# Nanobody substitutions against a Y3-like glycan binding protein

The target was the glycan binding protein Y3-like domain-containing protein from Coprinopsis marcescibilis.

Target sequence: MFKGTLTAVLTIAVLVANVSAQDWDVGCIDTGVSANCFDFIDSFCGSIGGITVRPLDNVARCFNLDSKVKCDFTAWFDTPGNSTKSAEPSVESCKQLLGIASKLCPMGGFGHITGERGFQYLVDPNLGSCGSDEANGNPS

Starting nanobody, numbered sequentially along the chain: QVQLVESGGGLVQPGRSLRLSCAASGYSSGSFFAAWYRQAPGKQRELVASINSYGETSYADSVKGRFTISRDNGKNTVYLQMNSLKPEDTAVYYCNVLKGFYWGQGTQVTVSS

The two are predicted to dock like this:
């Protein structure tokens, strides 16, 4: 299990510098297919923005990387099952966490921003192709 | 990929106890989300108990007070302690981790006289 603090690098071209440190917790899948799903992160996280998710429910997308490998993405609302309060995932937290997981975990990874109760994210490269309804990030 | 192996099922008399285990391999950290489901013959699979990444638990009404879910993050293992078993608890019990992404093969629990 990997833990750390995400620190944003300041950009010189911006009058307002924003250095953000967020604690994160990432686990790696350490068996199966090794592949780089990084380029789909923005598409996945953007596609779930504005979606309201019930407690312990999820949103999943699938992207075909090539003729042999697909990239499976999931966001789920990790709250107690007796909660009735739905929530929307943070697009920015989704991108930050999955960026870390993809870099640390060549066979896929999962985790959350620890100071932000709510959503867990997973990316998993798998053999095969997305189903027709799932291809290119369509809802399953 | 991630593999889950359920164990601890069997045939027991009503009122007895069983402890199910779900050993997970293929990832480097303790469980984030884990749950136990069960499926009786002719019925849909139902959620029995869950534990989230923060350690908060939830139970189906039919098992509340009798069953306890727990997790050992150091061993990547999830448990279901089942006390005061009833014939209605007869089912195949499945472990699920990472919210529906990975499932075990199931372990049979049979409660009968």
């Amino acid at each position: 299990m990997f833990k750390g603090t995400l620190t944003a690098v300041l950009t010189i071209a911006v009058l307002v510098a924003n250095v953000s440190a967020q604690d994160w917790d990432v686990g790696c899948i350490d068996t199966g297919v090794s592949a780089n799903c990084f380029d789909f992160i923005d598409s996945f996280c953007g596609s779930i923005g504005g979606i309201t998710v019930r407690p312990l429910d999820n949103v999943a997308r699938c992207f075909n990387l090539d003729s042999k490998v697909k990239c499976d993405f999931t966001a789920w609302f990790d709250t107690p099952g007796n909660s009735t309060k739905s929530a929307e995932p943070s697009v920015e937290s989704c991108k930050q966490l999955l960026g870390i997981a993809s870099k640390l975990c060549p066979m896929g990874g999962f985790g959350h921003i620890t100071g932000e109760r709510g959503f867990q994210y997973l990316v998993d490269p798998n053999l095969g192709s997305c189903g027709s309804d799932e291809a290119n990030g369509n809802p399953s | 990929q991630v593999q889950l192996v359920e164990s601890g099922g069997g045939l027991v008399q009503p009122g007895r106890s069983l402890r199910l285990s779900c050993a997970a391999s293929g990832y480097s950290s303790g469980s984030f989300f884990a749950a136990w489901y069960r499926q009786a013959p002719g019925k849909q699979r139902e959620l029995v108990a869950s534990i989230n990444s923060y350690g908060e638990t939830s139970y189906a009404d039919s098992v509340k007070g009798r069953f306890t879910i727990s997790r050992d993050n150091g061993k990547n293992t999830v448990y279901l302690q089942m006390n005061s078993l009833k014939p209605e608890d007869t089912a195949v019990y499945y472990c699920n981790v990472l919210k529906g992404f990975y499932w075990g093969q199931g372990t049979q629990v049979t409660v009968s006289s």

All structures and effects here were predicted, and none rests on a measurement.

## Serine 53 to glutamine, leucine 98 to methionine

The binder's Ser53, in CDR2, hydrogen-bonded to target Asp78 and Gln120, while Leu98, in CDR3, rested against target Trp76, Phe110 and Leu122. Versus the starting template, this mutant was predicted to bind more weakly. It could not be placed reliably, so neither substitution could be singled out.

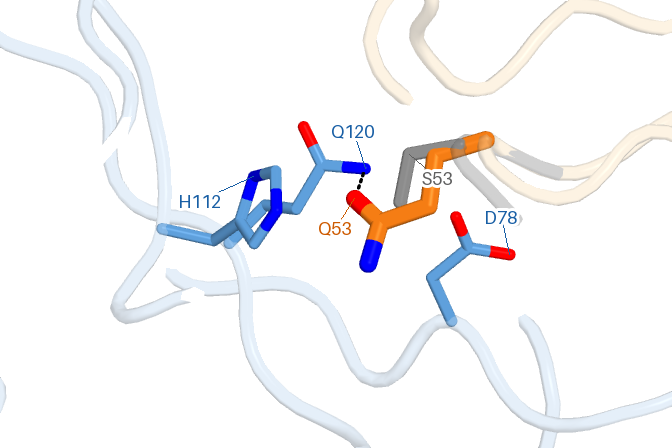
Serine 53 to glutamine, with the old side chain gray, the new one orange, and target Asp78, His112 and Gln120 blue. The close-ups each come from a single predicted structure, whose polar contacts are dashed; a bond that most other predictions lack is treated as absent in the text.

## Serine 53 to phenylalanine, glycine 100 to asparagine

Ser53 made polar contacts with target Asp78 and Gln120, and Gly100 in CDR3 had no consistent partner. The predicted verdict was strongly stabilizing for binding, and the mutant became the template.

Phe53 kept the backbone bond to Asp78 and lay against target His112 and Gln120, whereas Asn100 only grazed target Leu122 and Asn138. Added surface under the ring may have helped, though the substitutions were never separated.

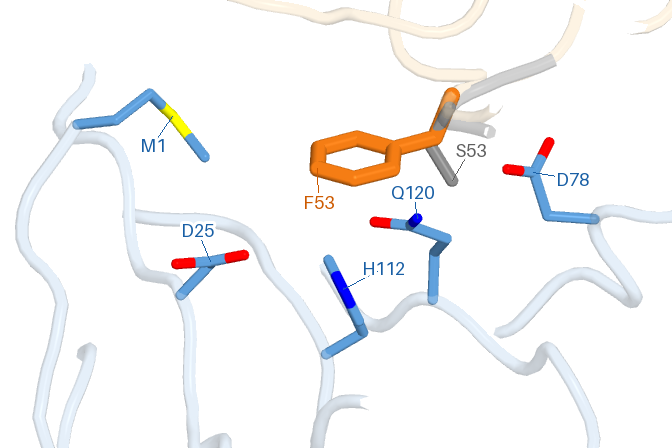
Serine 53 to phenylalanine, with target Asp78, His112 and Gln120.

## Phenylalanine 53 to proline, tyrosine 102 to asparagine

Phe53 contacted target Asp78, His112 and Gln120, and Tyr102 in CDR3 hydrogen-bonded to target Asn126. Against the target, this mutant was predicted to perform far worse than the template.

The binder shifted. Pro53 retained His112 but lost the Asp78 bond, plausibly because proline has no backbone NH. The shorter Asn102 found no steady partner, so either substitution could have contributed.

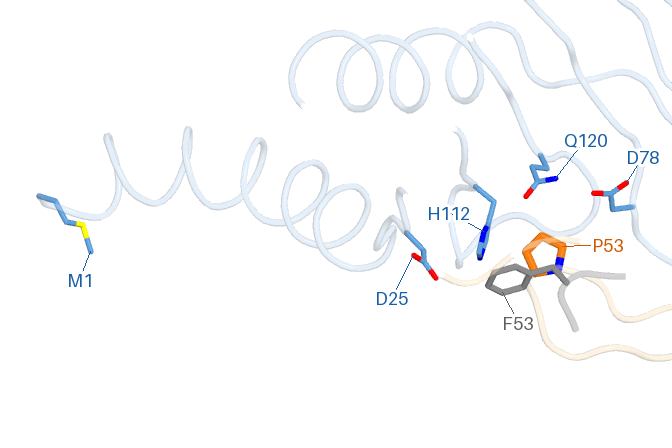
Phenylalanine 53 to proline, with target Asp78, His112 and Gln120.

## Phenylalanine 101 to arginine

Phe101 in CDR3 lay against target Ala60, Asp72, Asn136 and Gly137. There was reason to expect that arginine would weaken binding.

Arg101 formed salt bridges with target Asp72 and Glu134 but also approached the positive Lys70. Repulsion and lost ring packing probably outweighed the new charge pairs.

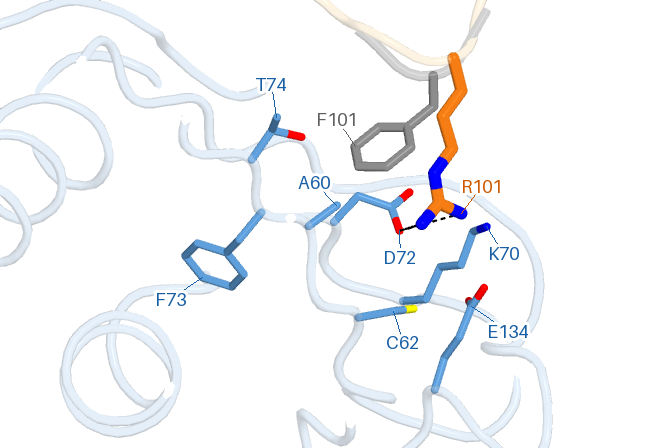
Phenylalanine 101 to arginine, with target Lys70, Asp72 and Glu134.

## Tyrosine 27 to lysine

Tyr27 in CDR1 leaned on target Phe110. With lysine there, the binder's predicted hold was tighter, and this mutant became the template.

Lys27 still touched Phe110, as its long hydrocarbon stem allows, and binder Leu98 gained contacts with target Trp76 and Leu122. Better seating of CDR3 may have mattered, since position 27's own contacts did not explain the gain.

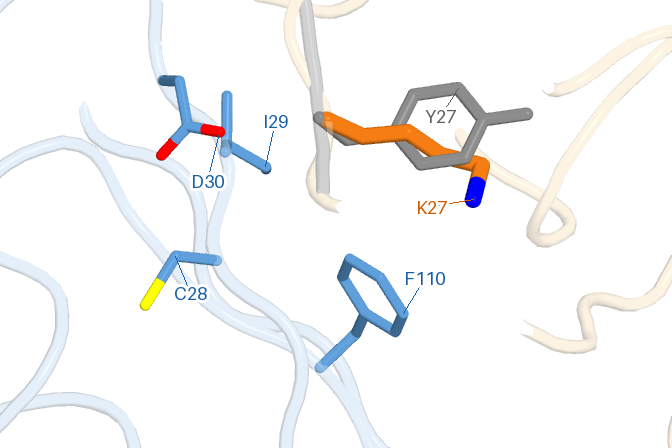
Tyrosine 27 to lysine, with target Asp30 and Phe110.

## Lysine 99 to proline

Lys99 in CDR3 hydrogen-bonded to the backbone of target Leu56 and lay along Trp76. Versus the template, the proline mutant was predicted to bind far more weakly.

Pro99 kept Trp76 but lost the hydrogen bond, and binder Leu98 left target Leu122. Proline's rigidity may have suited this loop poorly with leucine beside it.

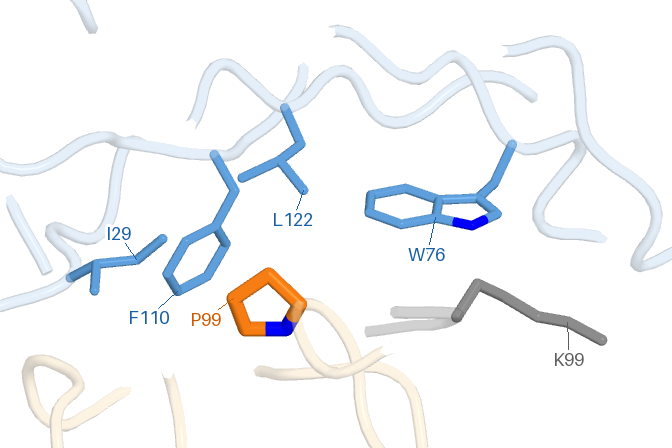
Lysine 99 to proline, with the old binder laid onto the new pose near target Trp76, Phe110 and Leu122.

## Leucine 98 to isoleucine

Leu98 spanned target Trp76, Phe110 and Leu122. The computed verdict on isoleucine was strongly destabilizing for binding.

Ile98 reached only Trp76. Branching closer to the backbone probably covered less of this hydrophobic patch, with nothing sufficient to compensate.

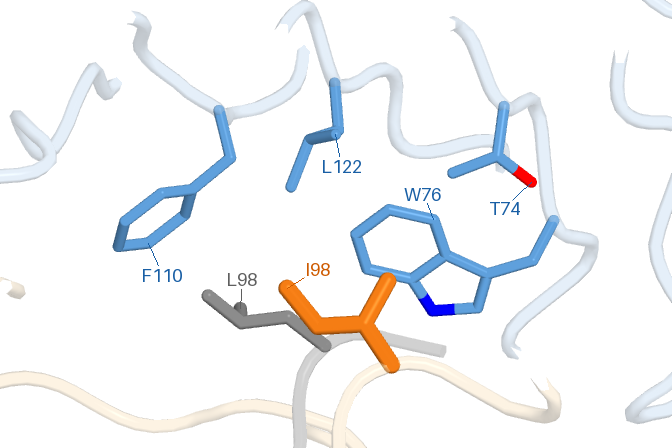
Leucine 98 to isoleucine, with target Trp76, Phe110 and Leu122.

## Glutamate 56 to aspartate, lysine 99 to proline

Glu56 in CDR2 touched target Pro80 and formed a salt bridge with Arg117, while Lys99 contacted target Leu56 and Trp76. This mutant was predicted to perform far worse than the template.

Asp56, apparently too short for the salt bridge, only brushed target Pro80 and Gly81. Pro99 again kept just Trp76. Because proline alone had fared similarly, the cost of aspartate remained uncertain.

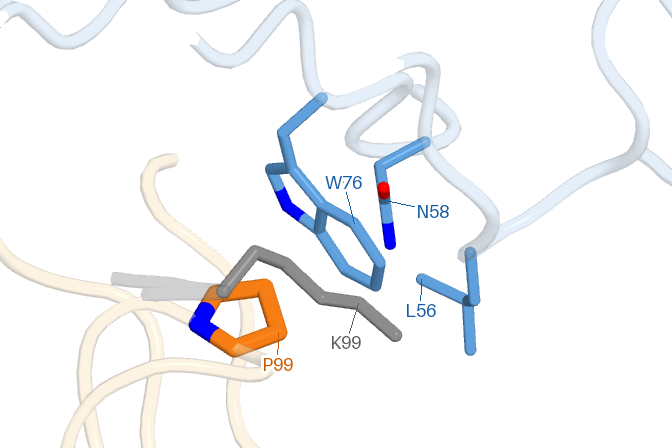
Lysine 99 to proline, with target Leu56, Asn58 and Trp76.

## Phenylalanine 53 to tryptophan, tyrosine 54 to methionine

Phe53 contacted target Asp78 and His112, and its CDR2 neighbor Tyr54 rested on target Arg117. There was reason to expect much weaker binding from this pair of substitutions.

No dependable pose emerged. Tryptophan may have been too bulky, or the tyrosine ring missed, but no contacts were available to decide.

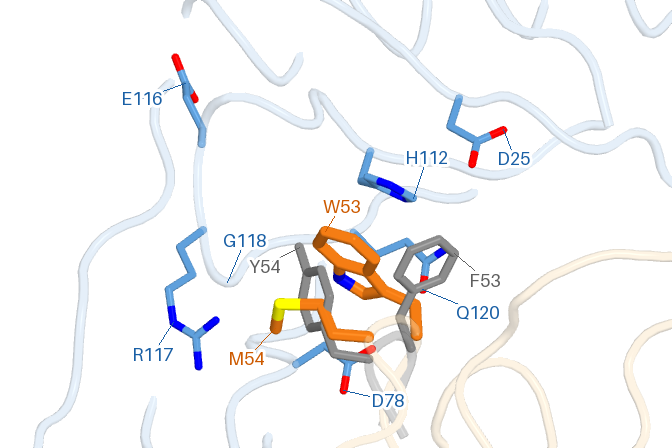
Phenylalanine 53 to tryptophan and tyrosine 54 to methionine, with target Asp78, His112 and Arg117.

## Leucine 98 to isoleucine, lysine 99 to proline

Leu98 covered target Trp76, Phe110 and Leu122, and Lys99 contacted target Leu56 and Trp76. With both replaced, the predicted hold was tighter, and the mutant became the template.

Ile98 again touched only Trp76, but Pro99 now nestled against target Leu56, Asp57 and Trp76, with a backbone hydrogen bond to Asn58. Binder Leu47, Ser50 and Asn52 also gained contacts. Each substitution had been strongly unfavorable alone, so together they probably allowed a loop arrangement that neither supported separately.

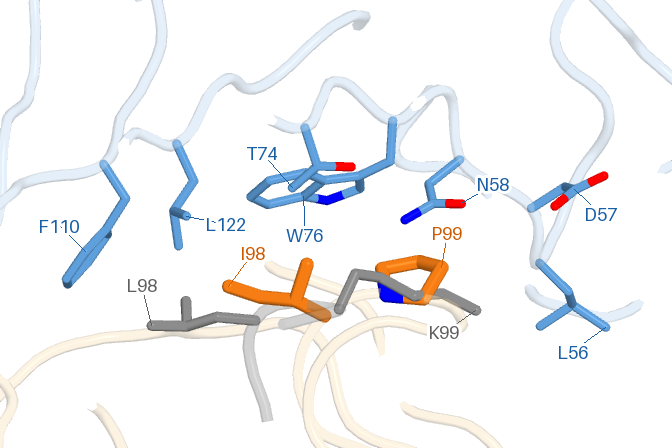
Leucine 98 to isoleucine and lysine 99 to proline, with target Leu56, Asp57, Asn58 and Trp76.

## Lysine 27 to tyrosine, serine 50 to glycine

Lys27 touched target Phe110 and bonded through its backbone to Asp30, while Ser50 in CDR2 hydrogen-bonded to the backbone of target Gly81. Versus the template, this mutant was predicted to bind far more weakly.

Tyr27 kept both contacts, but Gly50, lacking a hydroxyl, lost its bond. The binder moved, pulling Ile98 off target Trp76 and Pro99 off Leu56. Tyrosine had already been less favorable at 27, so both substitutions may have contributed.

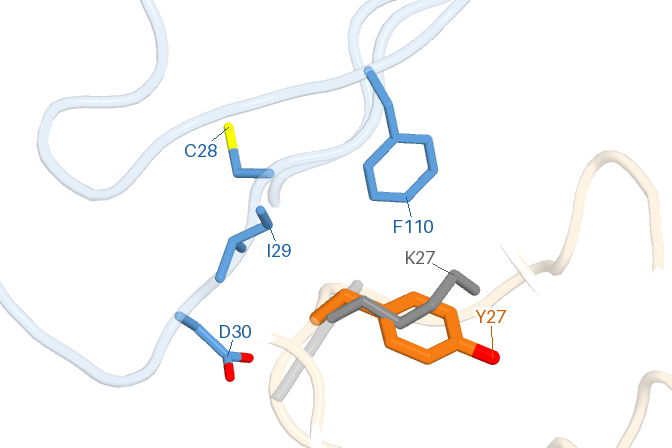
Lysine 27 to tyrosine, with target Asp30 and Phe110.

## Proline 99 to serine, tyrosine 102 to arginine

Pro99 contacted target Leu56, Asp57, Asn58 and Trp76, while Tyr102 lay on target Leu122 and hydrogen-bonded to Asp124. The predicted verdict was strongly destabilizing for binding.

In a shifted pose, Ser99 merely grazed Leu122, and Arg102 hardly reached target Asp124 or Asn126. Losing both rings probably unseated CDR3, and arginine formed no compensating salt bridge.

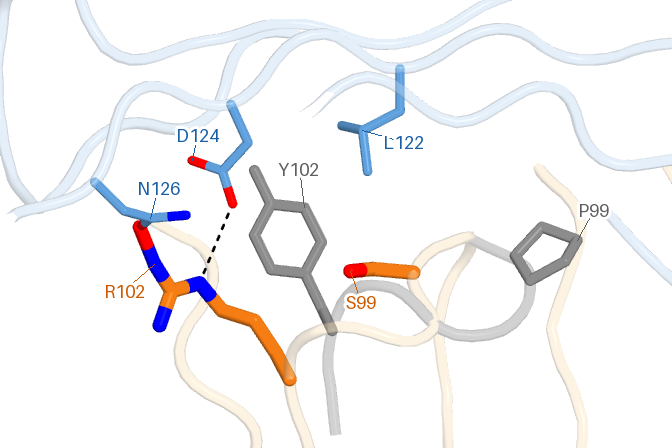
Proline 99 to serine and tyrosine 102 to arginine, with the old binder laid onto the new pose near target Leu122, Asp124 and Asn126.

## Phenylalanine 33 to histidine, phenylalanine 101 to aspartate

Phe33 in CDR1 rested on target Leu56, and Phe101 now sat on target Thr74 and Leu122. Against the target, this mutant was predicted to perform far worse than the template.

The pose changed. His33 met target Trp76 and hydrogen-bonded to Asp78, but Asp101 had no lasting contact. As with arginine, a charge at 101 seemed a poor replacement for the ring, although histidine's share was unknown.

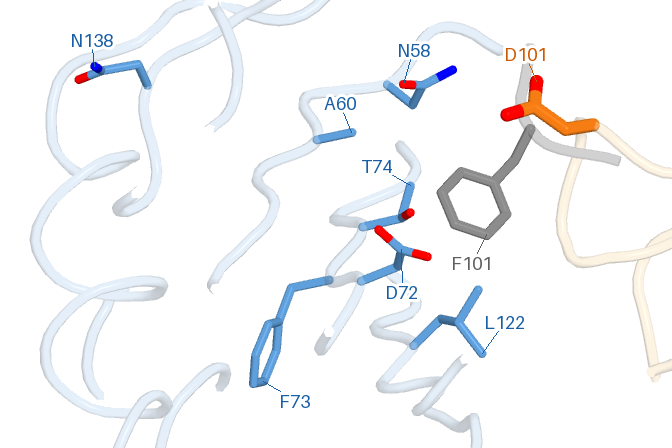
Phenylalanine 101 to aspartate, with target Asp72, Thr74 and Leu122.

## Phenylalanine 53 to proline, tyrosine 54 to aspartate

Phe53 engaged target Asp78, His112 and Gln120, and Tyr54 lay against target Arg117. There was reason to expect that these substitutions would greatly weaken binding.

Pro53 touched Asp78 and His112 but again lacked the backbone bond. Asp54 hydrogen-bonded to the backbone of target Gly115 instead of pairing with Arg117. That bond probably could not repay the lost aromatic packing.

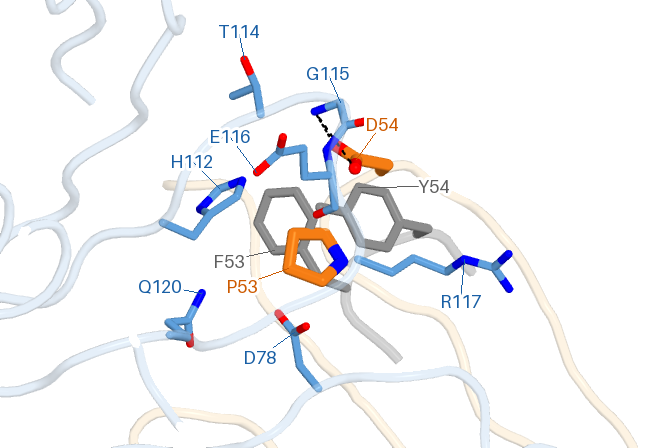
Phenylalanine 53 to proline and tyrosine 54 to aspartate, with target Asp78, His112, Gly115 and Arg117.

## Serine 29 to valine

Ser29 in CDR1 only brushed target Met1. With valine, the modelled hold on the target was looser.

Val29 made the same faint contact, but binder Gly26 and Ser28 lost their backbone pairing with target Asp30 and Cys28, and Lys27 left Phe110. The branched side chain may have distorted the loop.

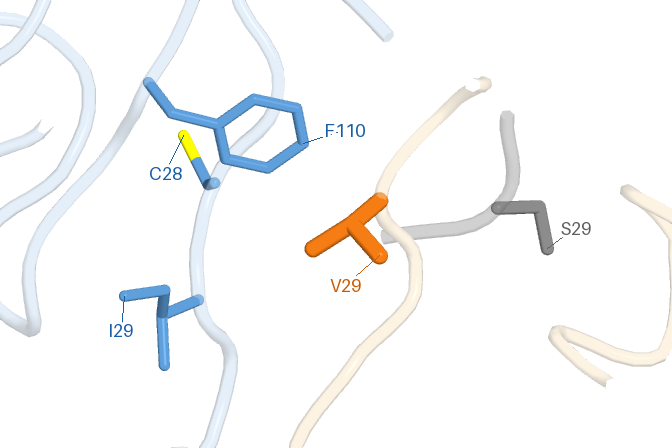
Serine 29 to valine, with target Cys28, Ile29 and Phe110.

## Tyrosine 54 to glycine

Tyr54 rested on target Arg117. Versus the template, the glycine mutant was predicted to bind far more weakly.

Its position on the target could not be settled. This lone substitution suggested that Tyr54 mattered, perhaps through its ring meeting arginine or because glycine loosened CDR2.

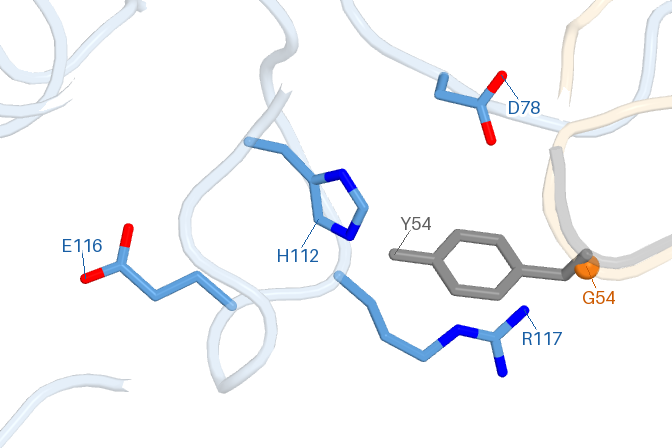
Tyrosine 54 to glycine, with the mutant laid onto the earlier pose near target His112 and Arg117.

## The final design

The best design carried lysine 27, phenylalanine 53, isoleucine 98, proline 99 and asparagine 100. Its interface was modelled confidently, and its predicted binding was far better than the starting nanobody's.

Final sequence: QVQLVESGGGLVQPGRSLRLSCAASGKSSGSFFAAWYRQAPGKQRELVASINFYGETSYADSVKGRFTISRDNGKNTVYLQMNSLKPEDTAVYYCNVIPNFYWGQGTQVTVSS

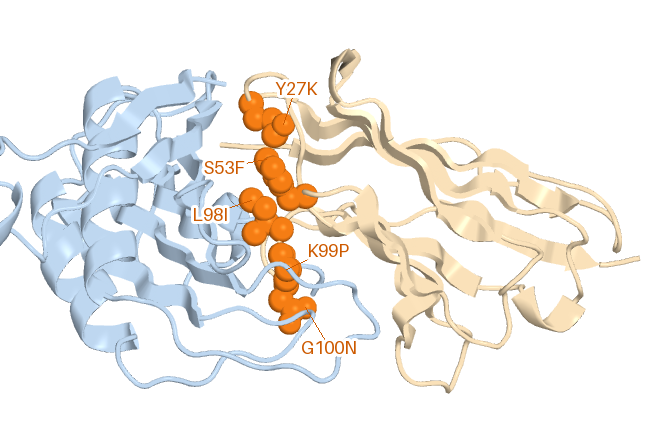
The final complex, with the target pale blue, the binder pale orange and the substituted side chains as orange spheres.

## What the predictions favored

In CDR1, the predictions favored backbone pairing with target Cys28 and Asp30, lysine over tyrosine at 27, and serine over valine at 29.

In CDR2, they favored phenylalanine at 53, against target His112 and Gln120 with its backbone bonded to Asp78, and tyrosine at 54 against target Arg117. The best design also kept Glu56, long enough to reach Arg117, and Ser50, bonded to target Gly81, though neither was tested alone.

In CDR3, they favored Ile98 and Pro99 as a pair around target Trp76 and Leu56, followed by aromatic rings at 101 and 102 over target Thr74 and Leu122. They disfavored either half of that pair alone, charges at 101, and mutants that put proline at 53 or removed the ring at 54.